# Tuning a nanobody against a Fis family regulator

The target was a Fis family transcriptional regulator from Cupriavidus, possibly just one domain of it. Its binding site was a largely helical surface mixing hydrophobic patches with polar and charged side chains. All structures and binding effects here were computed, not measured, and may be mistaken.

Target sequence: MARSKRPRKQYRPKHINPGAIVDAFAARLPMAVDKQQDVSLVAHQSLTALTQGKGSDFDVGCLAVAMNLSMLLSEIGVGREYLSIAIAGQEAVMRCKARAERTGKWGLDGPGIAAIEQAIDLHDQQLEIATQAQMSAVLREMNRRKANPEHVFRVEKENA

Starting nanobody: QVQLQESGGGLVQAGGSLRLSCAASGSIFSYYTMGWYRQAPGKEREQVAGINIFGDTNYADSVKGRFTISRDNDTVYLQMNSLKPEDTAVYYCAAETEGLPGYPIVTRYWGQGTQVTVSS

The predicted pose of the binder on its target:
Amino acid sequence: MARSKRPRKQYRPKHINPGAIVDAFAARLPMAVDKQQDVSLVAHQSLTALTQGKGSDFDVGCLAVAMNLSMLLSEIGVGREYLSIAIAGQEAVMRCKARAERTGKWGLDGPGIAAIEQAIDLHDQQLEIATQAQMSAVLREMNRRKANPEHVFRVEKENA
Amino acid sequence: QVQLQESGGGLVQAGGSLRLSCAASGSIFSYYTMGWYRQAPGKEREQVAGINIFGDTNYADSVKGRFTISRDNDTVYLQMNSLKPEDTAVYYCAAETEGLPGYPIVTRYWGQGTQVTVSS
């Protein structure tokens, strides 16, 4: 039986590359404001398009990623108390997918619009405070968890 | 409408270089991972390079050290050096999302493809 915990490591300073120190400091900052705004604009535009009946699978893809990122950010502590809002957004996107499979049309139901509005507001606030390191961590976690290809809803399109 | 337009393909001698470009129109791909795939006659389409929304890259083993993917907003590039006859294929730009268990929505858009032919 492994009773021993990992031995407490005696501190031995590494030789630190000055470029690595600068990179580590930058990783503690949020994304640049213009990048935050670009990401936020796409999510809001996709919600608007789907609400107006002008959306497509592109918009559903954007919202799906946005809601998944928001959920993962909440899980790691960036807005943990609002995890249920992110999940409601994820579920609304899944209802949009189910409707599209049945009808061929990309649209949101009324509860879905409300849920995604709240989730995008959360997402916007998370973008403002999440560090670049936290964003990278959630992208790595999304890749680690990614859905089994056999069971995913896939939309593959050639150019028109 | 979402469109991906490849350019830069052509005929080149072995050992030569080509630079492929993929311009997106109609949408901003902020949430999409961009990539290059290729398909030789009689073979399945395979990913050769990808670049995520933060600029992290990945490459197929067959092209590592020879190909470099880069991204400038909605334009993605593939610099192909030290080309070999086995690199001959139609090259496709792709924009894709990833899903999570329980929320498995995956979308992928393809360009029309650009022919790359590497002669001996």

Residues are numbered sequentially along each chain, not by an antibody scheme. Every substitution was made in the binder, and each variant was built on and compared with the current lead, initially the starting nanobody.

## CDR1 and the tip of CDR3

I28F+Y31D altered CDR1. Binder I28 only grazed target F58, whereas Y31 nestled among target V39, V42, A43, C62, V65, A66 and L69 and hydrogen-bonded to H123 and the V39 backbone. Carrying this pair, the binder was predicted to interact far more weakly than the current lead. No reliable binding geometry emerged. A short, charged aspartate probably suited that hydrophobic pocket poorly, though I28F may have contributed.

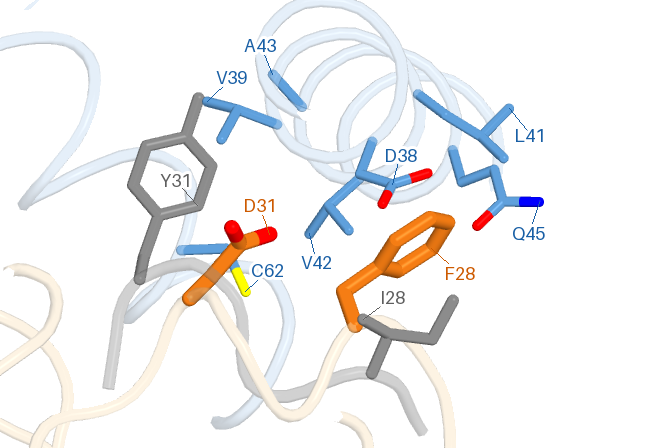
Y31D+I28F laid onto the earlier pose near target V39, V42 and C62, with old side chains gray, new ones orange and target residues blue. Throughout, dashed lines are the polar contacts of just the one model drawn; the discussion ignores those that don't recur across predictions.

L100H+I105V moved to CDR3, where L100 touched target N68, L72, M142 and R145, and I105 lay against target V60, A64, V93, M94 and K97. The result was a large predicted affinity loss. H100 hydrogen-bonded to target N68 but lost L72 and M142, while V105 kept only M94. Reduced hydrophobic contact plausibly outweighed the new bond.

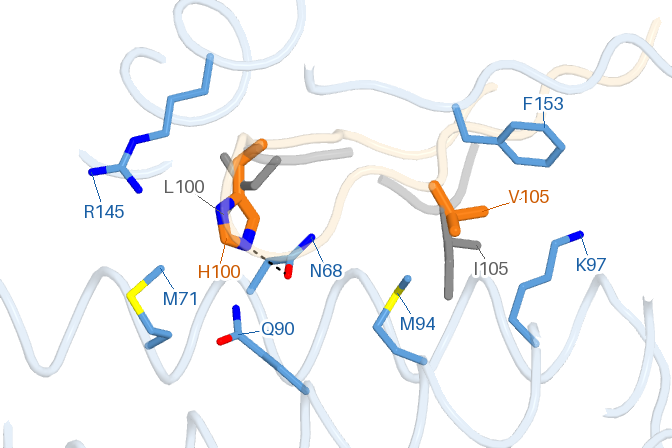
L100H+I105V near target N68, M94, K97 and R145.

Y31I+Y103L+P104G replaced the pocket tyrosine along with Y103, which touched target Q90 and M94, and P104, which touched target M94 and V152. This variant's predicted affinity decreased sharply, and its placement was uncertain. Isoleucine is hydrophobic but lacks tyrosine's reach and hydroxyl, a possible explanation that could not be separated from the CDR3 changes.

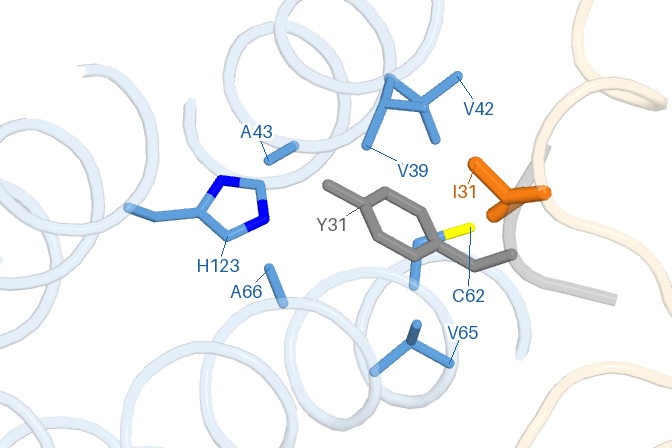
Y31I beside target V39, V42, C62 and H123.

## CDR2 and the middle of CDR3

G102R+V106Y enlarged two side chains. Binder G102 barely reached target M94, and V106 was hydrogen-bonded, backbone to backbone, with target V155. With these substitutions, the binder was predicted to grip better, and it became the current lead. Y106 rested against target K146, R102 found no lasting partner, and binder D56 gained a hydrogen bond to target S136. An aromatic ring lying along lysine's hydrocarbon stem may have helped, although neither substitution was tested alone.

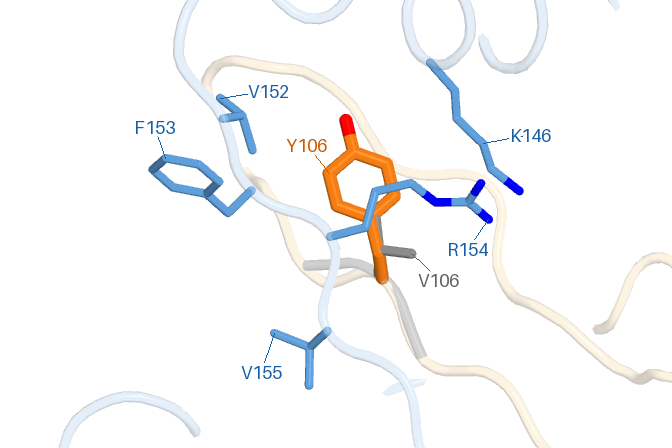
V106Y with target K146 and the V152 to V155 segment.

F54L+T97N+L100I came next. Binder F54 contacted target M31, M135 and L139, T97 contacted G61 and V65, and L100 contacted N68, M142 and R145. Carrying all three, the binder formed a stronger predicted interaction and took over as the current lead. L54 kept its predecessor's partners and added target S136, N97 retained V65, and I100 matched the leucine's contacts. Binder E98 also gained a salt bridge to target K146. The gain may have reflected several small improvements in fit.

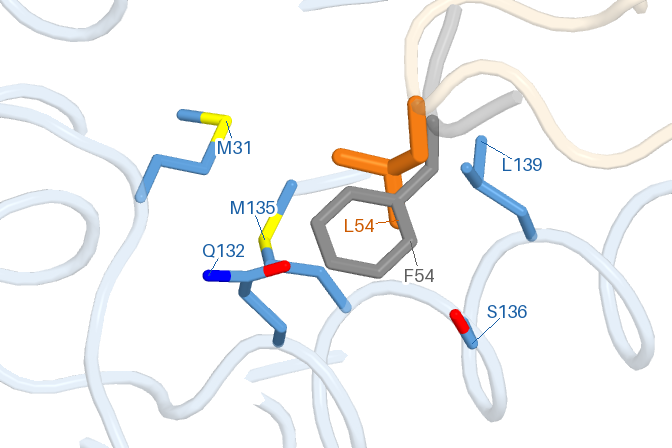
F54L among target M31, M135, S136 and L139.

E96R+N97H+E98V rewrote a stretch of CDR3. Binder E96 had no consistent target partner, N97 touched target V65, and E98 touched target M142 and paired with K146. A large affinity loss was predicted, with no dependable model of the complex. Removing both acids and adding arginine may have been unfavorable near the target's basic R145 and K146, or histidine may have crowded position 97.

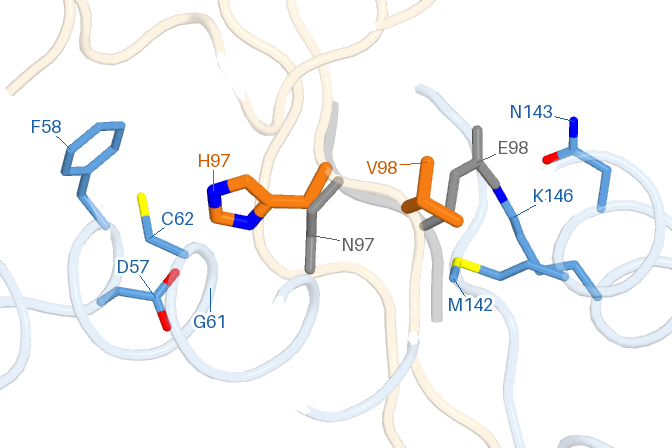
E98V+N97H near target G61, C62, M142 and K146.

## The tyrosines and neighboring hydrophobic contacts

Y31H+E98G changed the pocket tyrosine and the glutamate paired with target K146. Computed affinity decreased greatly. H31 still touched target V39, V42 and V65, but lost A43, C62, A66 and the tyrosine's hydrogen bonds. The G98 backbone bonded to target N68, and binder E96 took over the K146 salt bridge. With that charge pairing replaced, the underfilled pocket seemed the likelier cause.

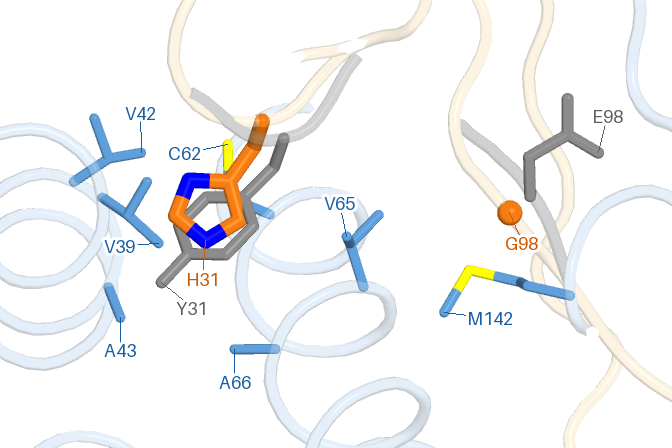
Y31H+E98G with target V39, V42, V65 and M142.

Y31K+Y109V removed the same pocket tyrosine together with Y109, which touched target D57 and K157 and hydrogen-bonded to D57 and the F58 backbone. With this pair, the binder was expected to grip far worse, and no convincing arrangement was found. Lysine would bring charge into a hydrophobic pocket, and valine has no side-chain hydroxyl for bonding, so either could have been responsible.

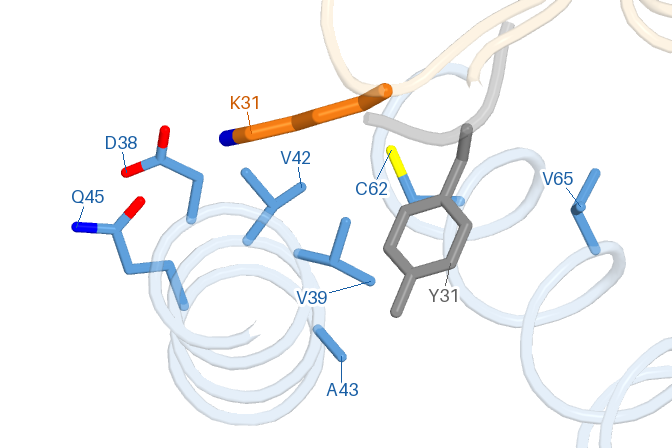
Y31K laid onto the earlier pose near target V39, V42, C62 and V65.

P104I+T107I replaced a proline touching target M94 and a threonine that only brushed target D57 and V155. Carrying these isoleucines, the binder roughly matched the current lead in predicted affinity and did not replace it. I104 reached target V152, I107 settled against D57 and V155, and binder Y103 gained hydrogen bonds to target N68 and E91. Meanwhile, binder E98 lost target K146 and I105 lost A64, so gains and losses may have cancelled.

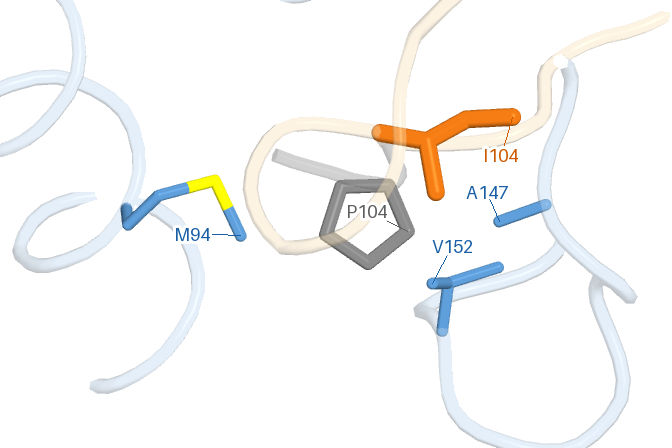
P104I near target M94, A147 and V152.

Y32F+L54K involved both CDR1 and CDR2. Binder Y32 touched target F58, G61 and C62 and hydrogen-bonded to the F58 backbone, while L54 covered target M31, M135, S136 and L139. The calculation gave a large affinity loss and no trustworthy binding mode. Placing lysine's charge on a methionine and leucine patch was a plausible cause, with the missing Y32 hydroxyl an unresolved second factor.

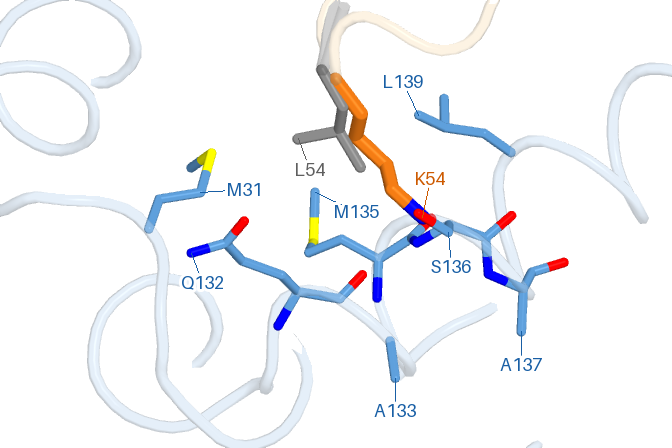
L54K laid onto the earlier pose near target M31, M135, S136 and L139.

N97T+I105E restored the original threonine where N97 touched target V65, and put an acid where I105 met target V60, A64, V93, M94 and K97. The variant's predicted affinity decreased steeply. T97 regained target G61, but E105 lost the isoleucine's contacts and lay near target E101, another negative charge. Since threonine had been accommodated earlier, lost hydrophobic contact and repulsion at 105 were the likelier explanation.

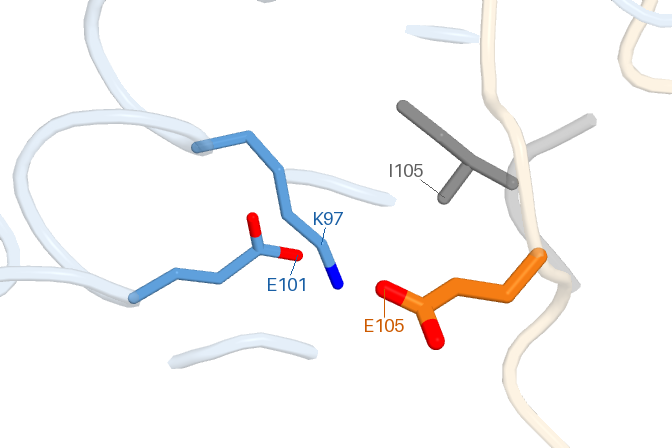
I105E near target K97 and E101, with the old binder laid onto the new pose.

## CDR1 and the return strand of CDR3

S27A+I28L was a conservative pair: binder S27 skimmed target V42 and F58, and I28 leaned on F58. With these changes, the binder was predicted to grip worse, and the current lead stayed. A27 and binder F29 now touched target F58, L28 shifted to V42, and binder E98 lost some contact with target K146. This reshuffling did not clearly explain the decline.

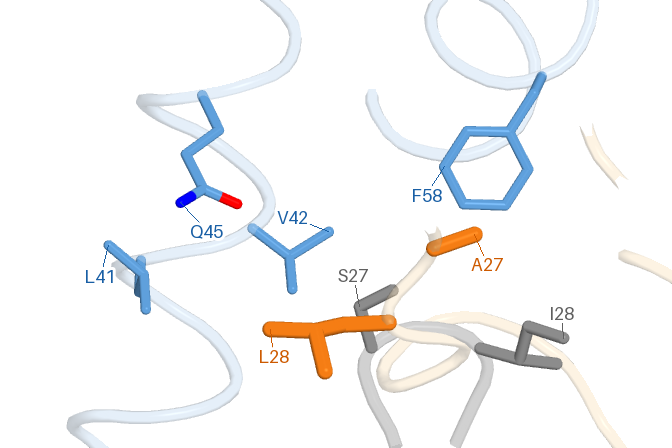
I28L+S27A beside target V42 and F58.

I28W+R108L again changed the isoleucine on target F58. Binder R108 formed a salt bridge with target E156, sat near the like-charged R154, and made backbone hydrogen bonds with V155 and K157. Carrying this pair, the binder had a much weaker modelled interaction than the current lead. W28 still touched target F58, and L108 kept the backbone bonds without the salt bridge. Tryptophan's bulk may have strained CDR1, but the contacts left the size of the loss unexplained.

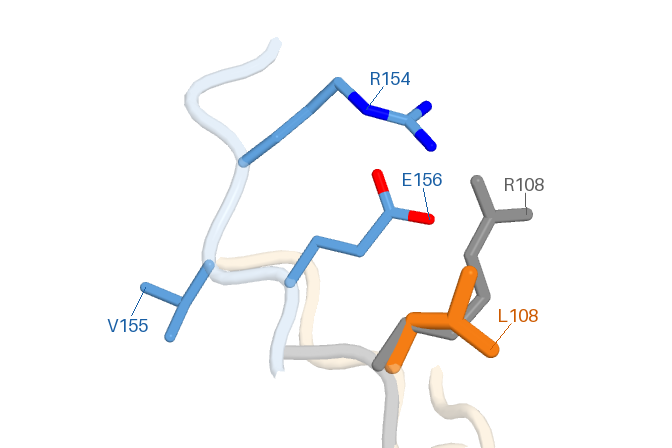
R108L alongside target R154, V155 and E156.

Y31D+Y32K+I53L replaced the pocket tyrosine, its neighbor on target F58, G61 and C62, and an isoleucine touching target L139. A large predicted affinity loss followed, and the binder could not be placed reliably. Exchanging adjacent aromatic rings for charges on a mostly nonpolar surface probably mattered more than the mild CDR2 change.

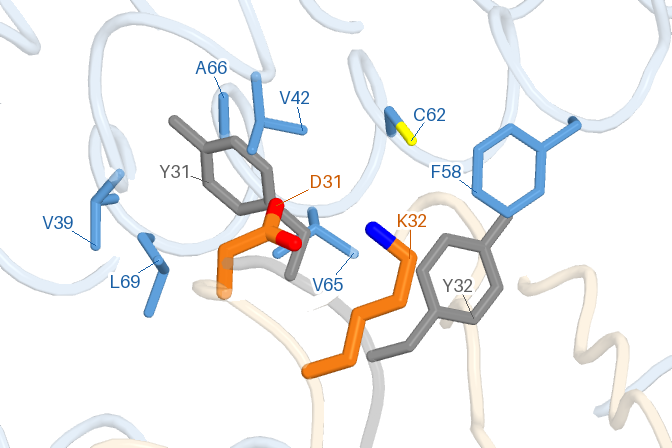
Y31D+Y32K near target V39, V42, F58 and C62.

P104A+Y109D changed the proline on target M94 and the tyrosine bonded to target D57 and the F58 backbone. Predicted affinity decreased markedly, with no well-defined complex. Position 104 had already accepted isoleucine, so suspicion fell on D109, which would remove the ring and bring a negative charge toward target D57.

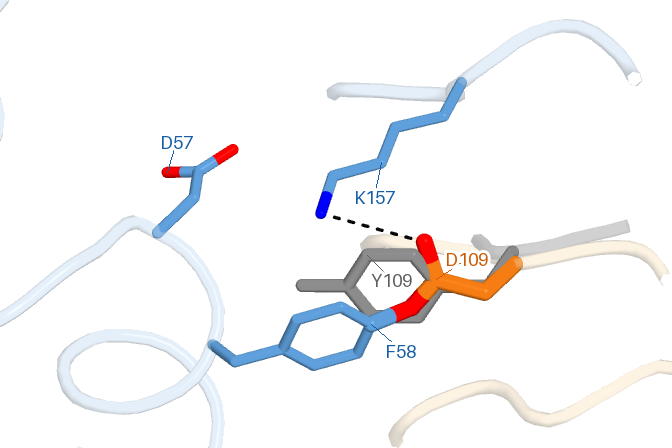
Y109D near target D57, F58 and K157.

Y31I+I100L+Y106P altered the pocket tyrosine, the isoleucine on target N68, M142 and R145, and Y106. In the current lead, Y106 touched target V152 and R154 and made a backbone hydrogen bond with V155. With these substitutions, the binder was predicted to grip far worse, and its position remained unresolved. Leucine had been accommodated at 100 before, making an underfilled pocket or proline's missing backbone NH more likely causes.

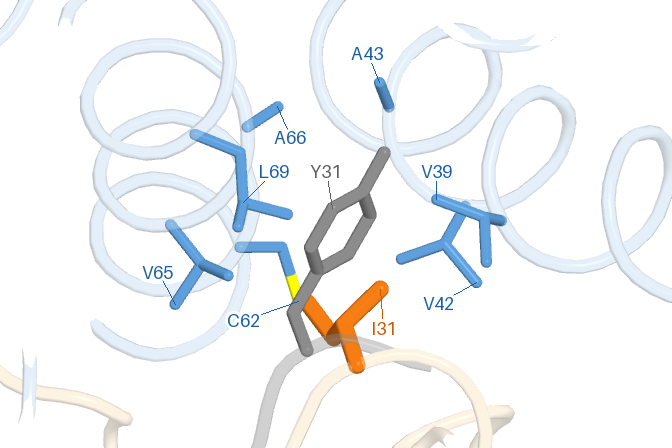
Y31I among target V39, V42, C62, V65 and L69.

E98G+P104G+R108S trimmed CDR3, removing E98's salt bridge to target K146, P104's contact with target M94, and the arginine paired with target E156. Carrying this set, the binder formed a stronger predicted interaction and became the current lead. The glycines made only glancing contacts, and S108 had no steady partner. Elsewhere, binder S27 gained target F58, Y31 regained L69, and N97 hydrogen-bonded to the G61 backbone, although Y32 lost its bond to F58. A more flexible loop may have settled better against the helices. E98G and P104G had each appeared in unfavorable variants, but both times alongside a replacement of Y31.

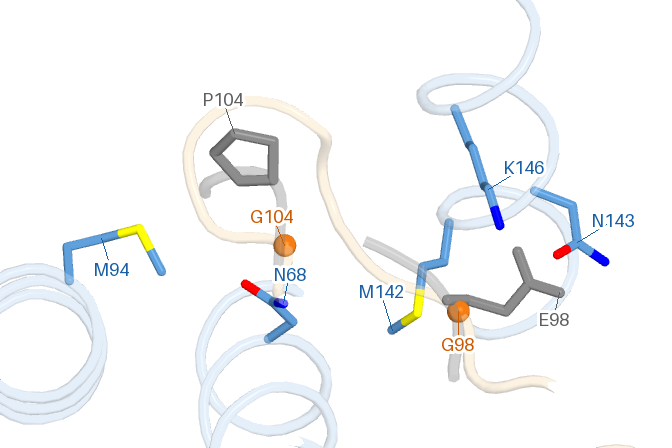
E98G+P104G near target N68, M94, M142 and K146.

## What the predictions favor on this target

The best design carried F54L+T97N+E98G+L100I+G102R+P104G+V106Y+R108S. Its interface was modelled with confidence, and its predicted binding was far better than that of the starting nanobody.

Final nanobody: QVQLQESGGGLVQAGGSLRLSCAASGSIFSYYTMGWYRQAPGKEREQVAGINILGDTNYADSVKGRFTISRDNDTVYLQMNSLKPEDTAVYYCAAENGGIPRYGIYTSYWGQGTQVTVSS

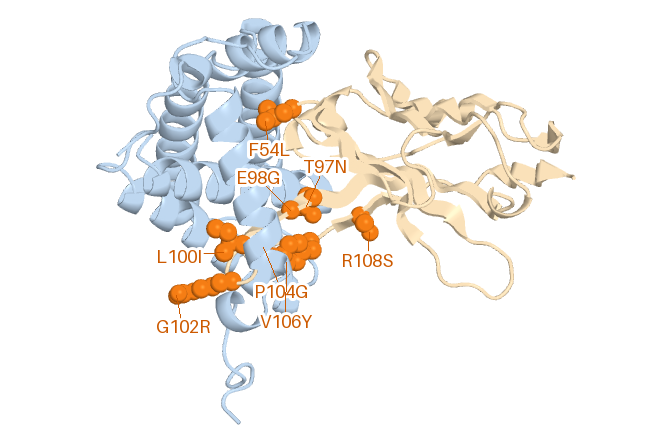
The final complex, with the target pale blue, the binder pale orange and side chains that differ from the start shown as orange spheres.

The predictions favored keeping tyrosine at binder position 31, filling the pocket around target V39, V42, C62 and V65 and bonding to H123. Every variant replacing it fared far worse, although each carried other substitutions too. They also favored binder Y32 and Y109 around target F58, with Y109 bonding to D57, and Y103 reaching target N68, E91 and M94.

Aliphatic side chains suited the other main patches: binder I105 against target V60, A64, V93 and M94, I53 and L54 against the target's M31, M135 and L139 patch, and I100 near target N68, L72 and R145. Binder N97 and D56 supplied hydrogen bonds to target G61 and S136, while Y106 lay against target K146.

The changes to avoid, by these predictions, were charges on the hydrophobic patches, acids near target D57 or E101, smaller side chains at binder 31, 105 or 109, and probably replacements of binder I28. The salt bridges from binder 98 and 108 appeared dispensable, and small residues at 98, 104 and 108 were favored together when the aromatic and aliphatic anchors stayed in place.